A tyrosine at the end of a run of four glycines was the most distinctive residue of this site on an archaeal CARDB domain-containing protein. It sat where that loop entered a β-strand, close to a second loop bearing an aspartate, an alanine and a phenylalanine.

Target sequence: MDTSQMNSPTNLTLNIRNSGVAGVALVAYTVKDEGGGGYQYSKTSWTGPYLNPNQVVAVNFFIDGGAFTFHSGSWYYVTVTSARNNPFTFSVRA

Starting design, a 72-residue minibinder: SPDTRVVVRARGGLYKEIDLSPRLRARGARLRRRGNRLRLEQPDDYFEFPAEDPDAVIAEVRRKHPSIEVIQ

Predicted complex (target, then binder):
């Protein structure tokens, strides 16, 4: 069960569940605005959480406000990348 | 400061200011052109945006902030 909360214009929290059978270490993320502006922020070196199978973790996603900010009611794509280079994408409403 | 901002023409003729301040104070900032998109990079993150006229944005960045490496 994935839910979201916008904490500030530059910080979004998702509750992420590892529905797989192996532990997952998250090491990078990308946030894209879904509304067609085409703005993207990517954190390419990130100390993210480790998730055991079936574990839910609240994950904070920071973006650089110089590029764009979260707007309440707008949609974003959040992609997290594991240490094994596997991407997982969430469509979220801020 | 006003010198830390660049104006980017968005699709449909609208204009947006992008604040370069976080990237200008970090060493190693680079502006990379990727077709109609520009990417402002640092070692551990980047942001990327579309530009209707990437050459105009590049020219403005080179003029205001010559320390930023431009990669085309």
């Amino acid at each position: 069960m994935d839910t979201s909360q916008m904490n500030s214009p530059t910080n979004l929290t998702l509750n992420i569940r590892n529905s797989g059978v192996a532990g997952v270490a998250l090491v990078a993320y990308t946030v894209k605005d879904e509304g067609g502006g085409g703005y993207q922020y990517s954190k390419t070196s990130w100390t993210g959480p480790y998730l055991n199978p079936n574990q839910v973790v609240a994950v904070n996603f920071f973006i650089d406000g110089g590029a764009f900010t979260f707007h309440s009611g707008s949609w974003y794509y959040v992609t997290v990348t594991s240490a094994r280079n596997n991407p997982f994408t969430f469509s979220v409403r801020a | 400061s006003p010198d830390t901002r660049v104006v980017v023409r968005a699709r449909g003729g609208l204009y947006k200011e992008i604040d370069l301040s976080p990237r200008l104070r970090a060493r190693g900032a680079r502006l990379r052109r990727r077709g109609n998109r520009l990417r402002l990079e640092q070692p551990d993150d980047y942001f990327e945006f579309p530009a209707e006229d990437p050459d105009a944005v590049i020219a403005e960045v080179r003029r205001k902030h010559p320390s930023i490496e431009v990669i085309q």

Every structure and outcome described here was computed, and no affinity was measured.

In the starting model, the binder's fifth strand and the loop before it lay along the target's strand, with binder Asp44, Tyr46 and Glu48 pairing backbone to backbone with the target. Binder Lys16, Phe49 and Pro50 gathered around that tyrosine, target Tyr39, while binder Arg23 formed a salt bridge with target Asp64. Each design was made from, and compared with, the best one so far, called the reference.

For the Asp45→Pro design, binding was expected to be much weaker than that of the starting reference. Binder Asp45, in the fifth strand, had hydrogen-bonded to target Tyr41 while resting against it and target Lys43. Proline kept the packing but lost the bond, and the adjacent binder Asp44 lost its backbone pairing with target Thr44. Both the missing carboxylate and proline's poor fit in a strand may have contributed.

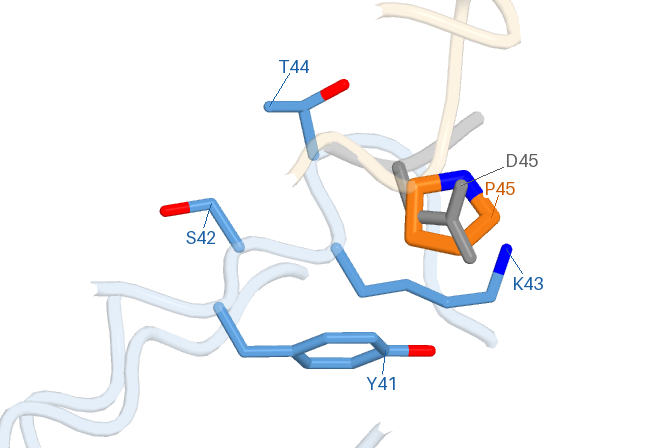
Binder Asp45→Pro, with the old side chain in gray, the new one in orange, and target Tyr41, Ser42, Lys43 and Thr44 in blue. In every panel, a dashed line is a polar contact in that particular model; the description keeps to bonds found in a majority of the models.

In silico, the affinity of the Gln42→Arg design improved over the reference. The glutamine, in the binder's fourth strand, had made no lasting contact, whereas arginine reached target Asp64 and formed a salt bridge. A long, positive side chain plausibly suited this acidic spot. Binder Ala10 also settled against target Tyr39, although binder Pro22 came away from target Asp64. This design became the reference.

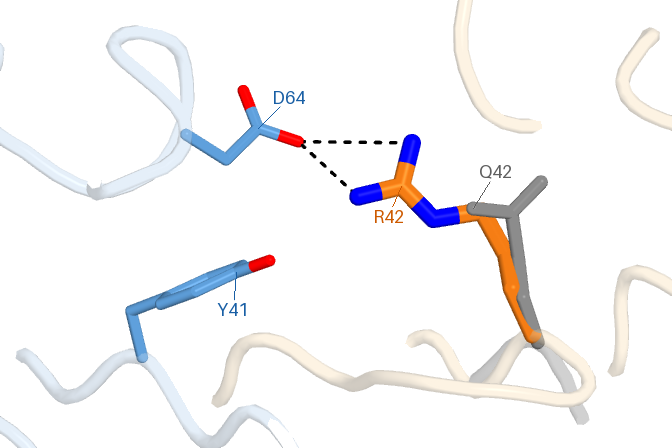
Binder Gln42→Arg, with target Tyr41 and Asp64.

Swapped into the reference, Arg23→Lys did not appreciably alter predicted binding. From the binder's first helix, lysine preserved the salt bridge to target Asp64 and gave up only arginine's packing against it, so either positive side chain seemed adequate. The reference kept Arg23.

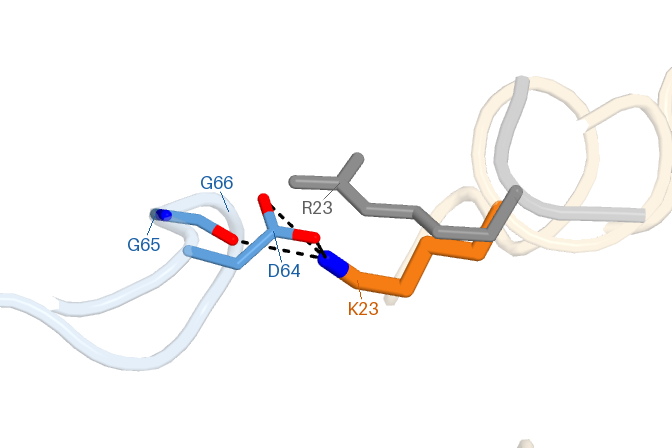
Binder Arg23→Lys, with target Asp64, Gly65 and Gly66.

Lys16→Thr + Arg37→Thr + Arg42→Lys was evaluated next, and was modelled as a far looser binder than the reference. Binder Lys16, in the second strand, had lain against target Tyr39 and hydrogen-bonded to the backbone of target Ala67. In the fourth strand, binder Arg37 had bonded to the backbone of target Gly38, and binder Arg42 had paired with target Asp64. The new design could not be placed reliably on the target. Threonine was probably too short to reach those backbones, but no single substitution could be blamed.

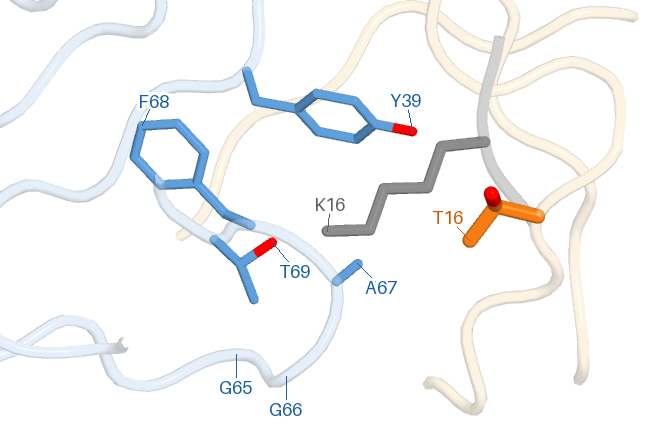
Binder Lys16→Thr, with target Tyr39 and Gly65 through Thr69.

For Lys16→Leu + Tyr46→Phe + Ser67→Asn, expected binding was far weaker than the reference's. Leucine lacked the amine with which binder Lys16 had bonded to target Ala67, and phenylalanine lacked the hydroxyl of binder Tyr46, a fifth-strand residue that had bonded to target Gln40. Binder Ser67, in a loop, had no regular partner on the target. No dependable complex emerged, so the loss of those hydrogen bonds remained only a possible cause.

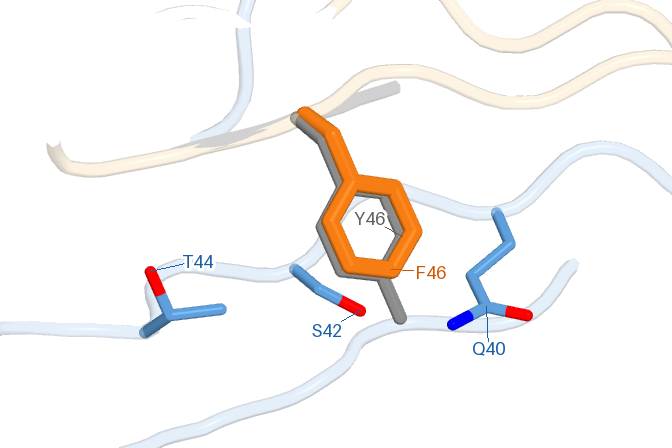
Binder Tyr46→Phe, with target Gln40, Ser42 and Thr44.

The computed affinity of Lys16→Arg + Ile18→Phe + Arg23→Phe improved over the reference. Binder Arg16 stayed against target Tyr39 and exchanged the bond to target Ala67 for hydrogen bonds to target His71 and Ser74. Also in the second strand, binder Ile18 had only grazed the surface, but phenylalanine packed against target Tyr39 and Phe68. Binder Phe23 gave up the salt bridge to target Asp64 and made only light contact, while binder Arg11 gained a salt bridge to target Glu34. The aromatic packing and arginine's wider hydrogen-bonding reach were likely contributors, though this design did not separate them. All three substitutions were carried forward.

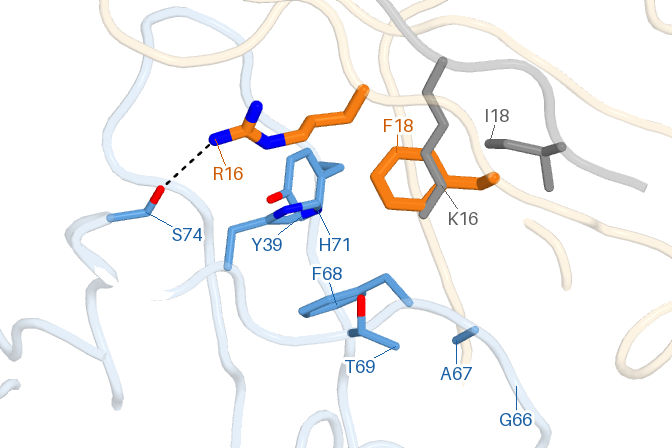
Binder Lys16→Arg + Ile18→Phe, with target residues including Tyr39, Ala67, Phe68, His71 and Ser74.

Introduced into the new reference, Arg27→Lys left predicted binding about the same. Neither side chain engaged the target steadily from this binder loop, and the charge was conserved. Binder Pro50 lost its packing with target Gly37 at no evident cost. The substitution was not kept.

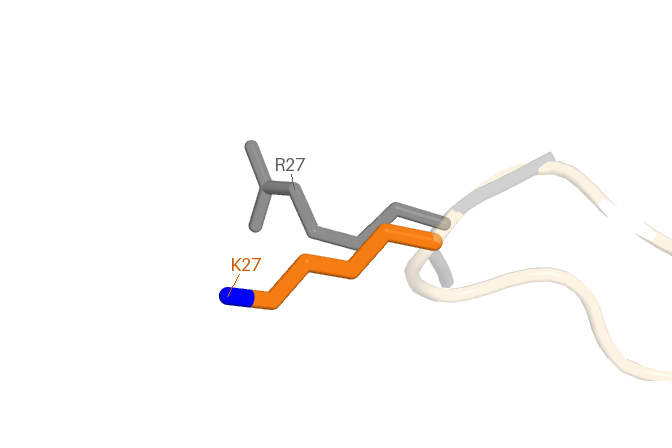
Binder Arg27→Lys, with no target residue near enough to be drawn.

When Ala10→Val was evaluated, the result was a tighter predicted binder than the reference. In the binder's first strand, alanine had brushed target Asp33 and Tyr39; valine extended that light contact to target Gly35, Gly36 and Gly37. The clearer changes were in its neighbours. Binder Val8 now lay against target Gly37, and binder Arg11 paired backbone to backbone with target Gly35, trading its salt bridge with target Glu34 for a bond to that residue's backbone. Valine favors β-strands and may have steadied this one against the glycine loop, whose main chain has no side chains to shield it. This design became the reference.

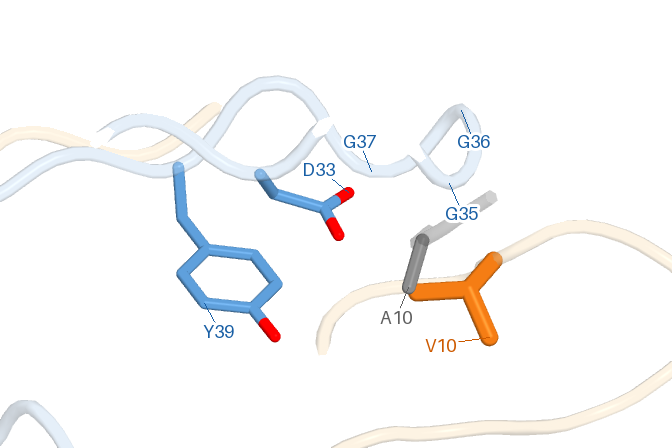
Binder Ala10→Val, with target Asp33, Gly35, Gly36, Gly37 and Tyr39.

For Arg11→Met, binding was expected to be much weaker than the reference's. Methionine still touched target Gly35, but the hydrogen bonds to the backbones of target Glu34 and Gly35 disappeared, as did binder Val8's contact with target Gly37. Methionine's side chain is long but cannot donate a hydrogen bond, which suggested that arginine's polar tip had helped hold the loop against the first strand.

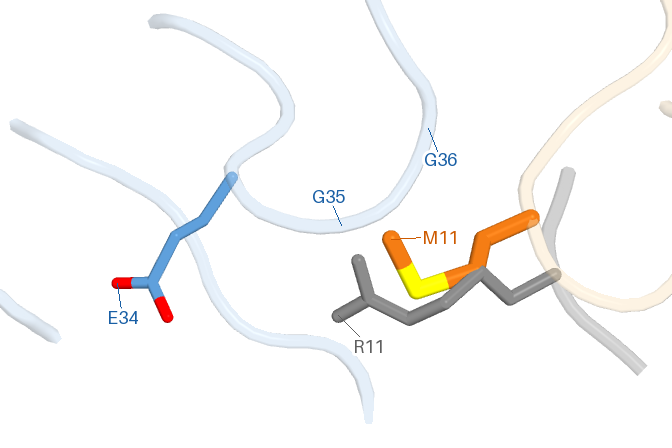
Binder Arg11→Met, with target Glu34, Gly35 and Gly36.

In silico, the affinity of Pro22→Thr + Asp45→Leu + Pro50→His declined sharply relative to the reference. Binder Pro22, in the first helix, had only skimmed target Gly65, and binder Pro50, in the fifth strand, had rested on target Gly37. Leucine could not replace binder Asp45's hydrogen bond to target Tyr41, a reasonable suspect after the earlier proline result. The prediction gave no trustworthy arrangement in which to check this.

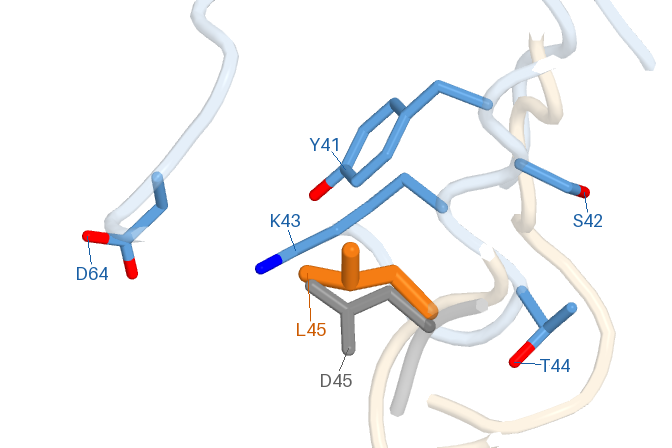
Binder Asp45→Leu, laid onto the earlier design's pose, with target Tyr41 through Thr44 and Asp64.

Made alone in the reference, Asp45→Ala severely impaired predicted binding. Again the binder found no well-defined position. Alanine lacks proline's backbone restrictions, so this pointed to the aspartate side chain itself. Its hydrogen bond to target Tyr41 and its negative charge beside target Lys43 were both plausible reasons, since proline, leucine and alanine offered neither.

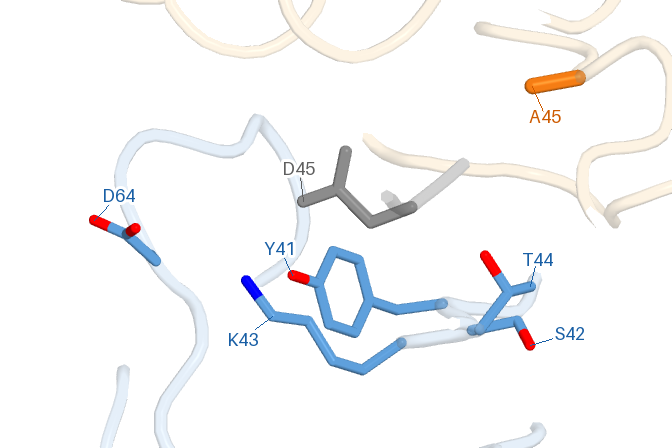
Binder Asp45→Ala, laid onto the earlier design's pose, with target Tyr41 through Thr44 and Asp64.

The design carrying Val10→Ala + Arg16→Glu + Leu20→Phe was modelled as a far looser binder than the reference. With alanine restored, binder Val8 and Arg11 lost the glycine-loop contacts that had arrived with valine. Binder Glu16 still lay on target Tyr39 but no longer reached target His71 or Ser74. In the first helix, binder Phe20 lost even leucine's faint contact with target Ala67. Undoing the earlier gain at position 10 probably explained part of the drop, with the other shares unresolved.

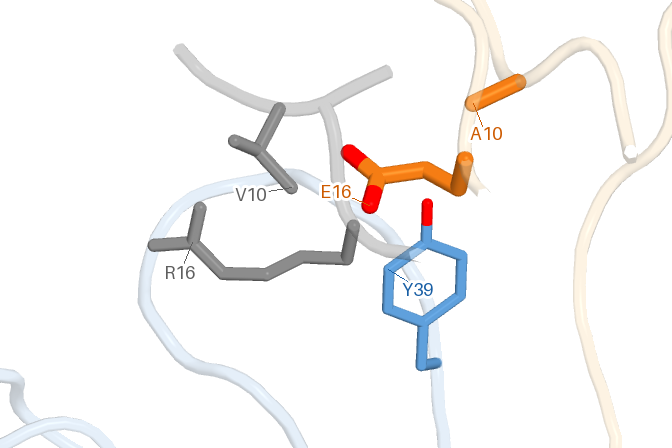
Binder Arg16→Glu + Val10→Ala, with the old binder laid onto the new pose and target Tyr39 drawn.

For Arg42→Lys, expected binding was weaker than the reference's. By this stage binder Arg42 was hydrogen-bonding to the backbones of target Asp64 and Gly65. Lysine formed a salt bridge with target Asp64 instead, and binder Arg11 lost its bond to target Glu34. Charge alone therefore seemed insufficient here, perhaps because arginine's broad guanidinium group can span neighbouring carbonyls more readily than an amine can.

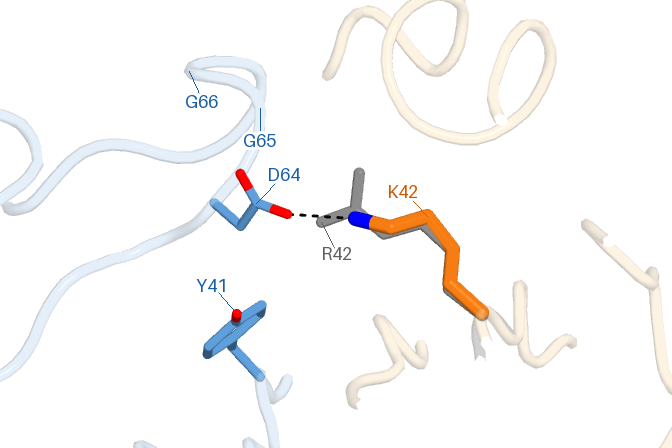
Binder Arg42→Lys, with target Tyr41, Asp64, Gly65 and Gly66.

The computed affinity of Tyr46→Arg was on par with the reference. Arginine kept the backbone pairing with target Ser42 and the packing against target Thr44, but lost tyrosine's contacts with target Gln40. Nearby, binder Asp45 gained a salt bridge to target Lys43, while binder Asp44 lost its pairing with target Ser45. The bond to target Gln40 thus looked dispensable or compensated, weakening the case against Tyr46→Phe in the earlier triple substitution. The reference retained Tyr46.

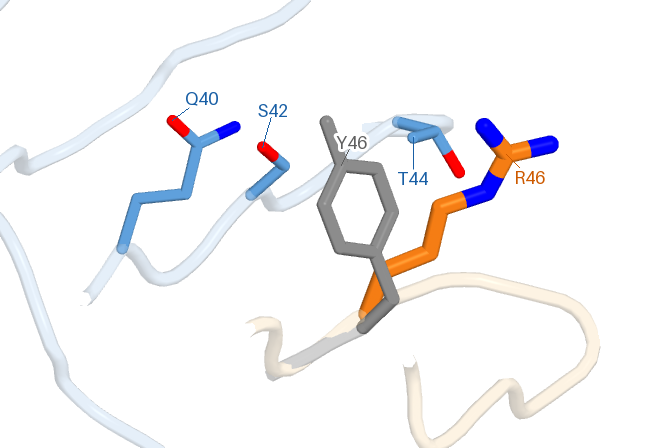
Binder Tyr46→Arg, with target Gln40, Ser42 and Thr44.

Swapped into the reference, Asp44→Thr greatly impaired predicted binding. The local contacts did not explain this: the new threonine, in the loop before the binder's fifth strand, kept the backbone bonds to target Thr44 and Ser45 and added a hydrogen bond to target Lys43. Farther away, binder Val8 lost its packing and binder Arg11 its hydrogen bonds at the glycine loop, so the cost may have been indirect.

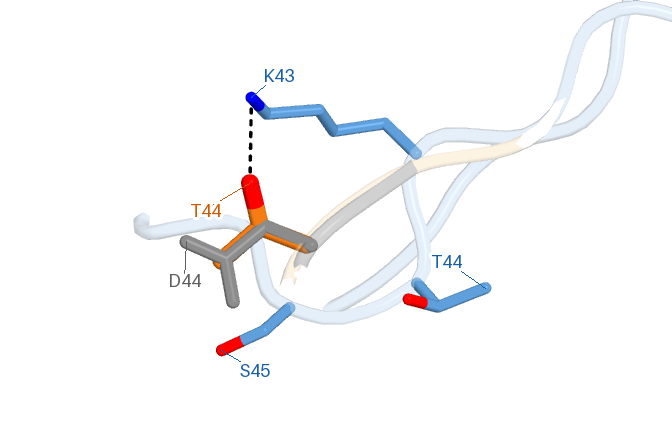
Binder Asp44→Thr, with target Lys43, Thr44 and Ser45.

On evaluation, Arg11→Ser + Tyr46→Val + Pro50→His gave a much looser predicted binder than the reference. The short binder Ser11 merely skirted target Asp33 through Gly35, without arginine's hydrogen bonds. Binder Val46 kept only the backbone pairing with target Ser42. Binder His50 exchanged proline's packing on target Gly37 for a backbone bond with target Gly38. The loss at position 11 echoed the methionine result, although the other substitutions could have added to it.

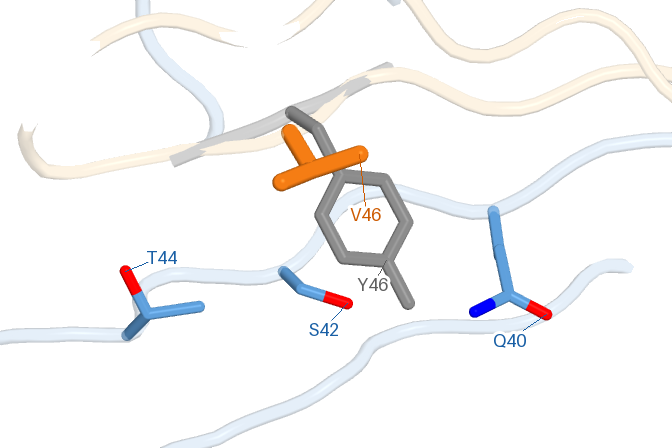
Binder Tyr46→Val, with target Gln40, Ser42 and Thr44.

For Phe18→Leu, binding was expected to be far weaker than the reference's. Binder Phe18 had nestled among target Tyr39, Ala67 and Phe68, whereas leucine only just reached the alanine. The binder shifted on the target, and its Val8 packing and Arg11 hydrogen bonds at the glycine loop were lost. Since isoleucine had also made little contact here, the patch appeared to need the size and flat face of a ring as well as hydrophobicity.

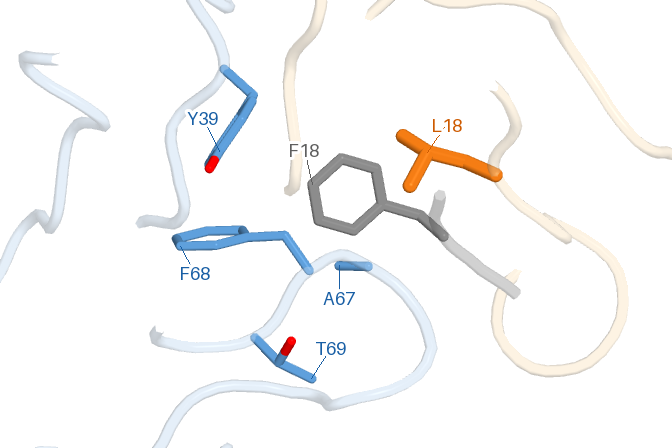
Binder Phe18→Leu, with target Tyr39, Ala67, Phe68 and Thr69.

The best design overall was the reference established by Ala10→Val. It carried Ala10→Val + Lys16→Arg + Ile18→Phe + Arg23→Phe + Gln42→Arg, and was predicted to bind far better than the starting design, with a confidently modelled interface.

Final sequence: SPDTRVVVRVRGGLYREFDLSPFLRARGARLRRRGNRLRLERPDDYFEFPAEDPDAVIAEVRRKHPSIEVIQ

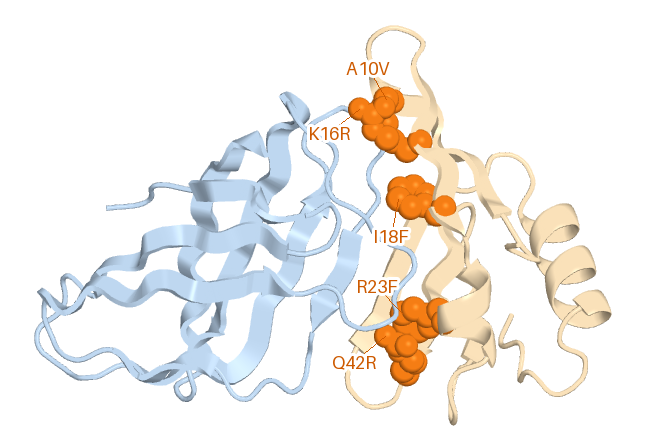
The whole final complex, with the target in pale blue, the binder in pale orange, and side chains that differ from the start as orange spheres.

Taken together, the predictions favored a binder that paired with the target's strand and held both nearby loops. Binder positions 44, 46 and 48 supplied the backbone pairing, with aspartate preferred at 44 and, facing target Tyr41 and Lys43, at 45. Aromatic rings at binder positions 18 and 47 covered target Tyr39, Ala67 and Phe68. At the glycine loop, the models favored valine at binder position 10 and a long hydrogen-bond donor, arginine, at 11. Arginine was also preferred at binder position 42, against target Asp64 and Gly65. Binder Arg16 reached target His71 and Ser74, and binder Arg37 reached target Gly38, though neither position was tested alone.

Binder positions 23, 27 and 46 each tolerated a substitution with little predicted effect. The predictions disfavored nonpolar residues at binder position 45, threonine at 44, a smaller aliphatic side chain at 18, methionine at 11 and even lysine at 42. Several large predicted losses coincided with a weakened hold on the glycine loop even when the substitution lay elsewhere, so the favored design was one that kept those backbone contacts together with the strand pairing and the packing around target Tyr39.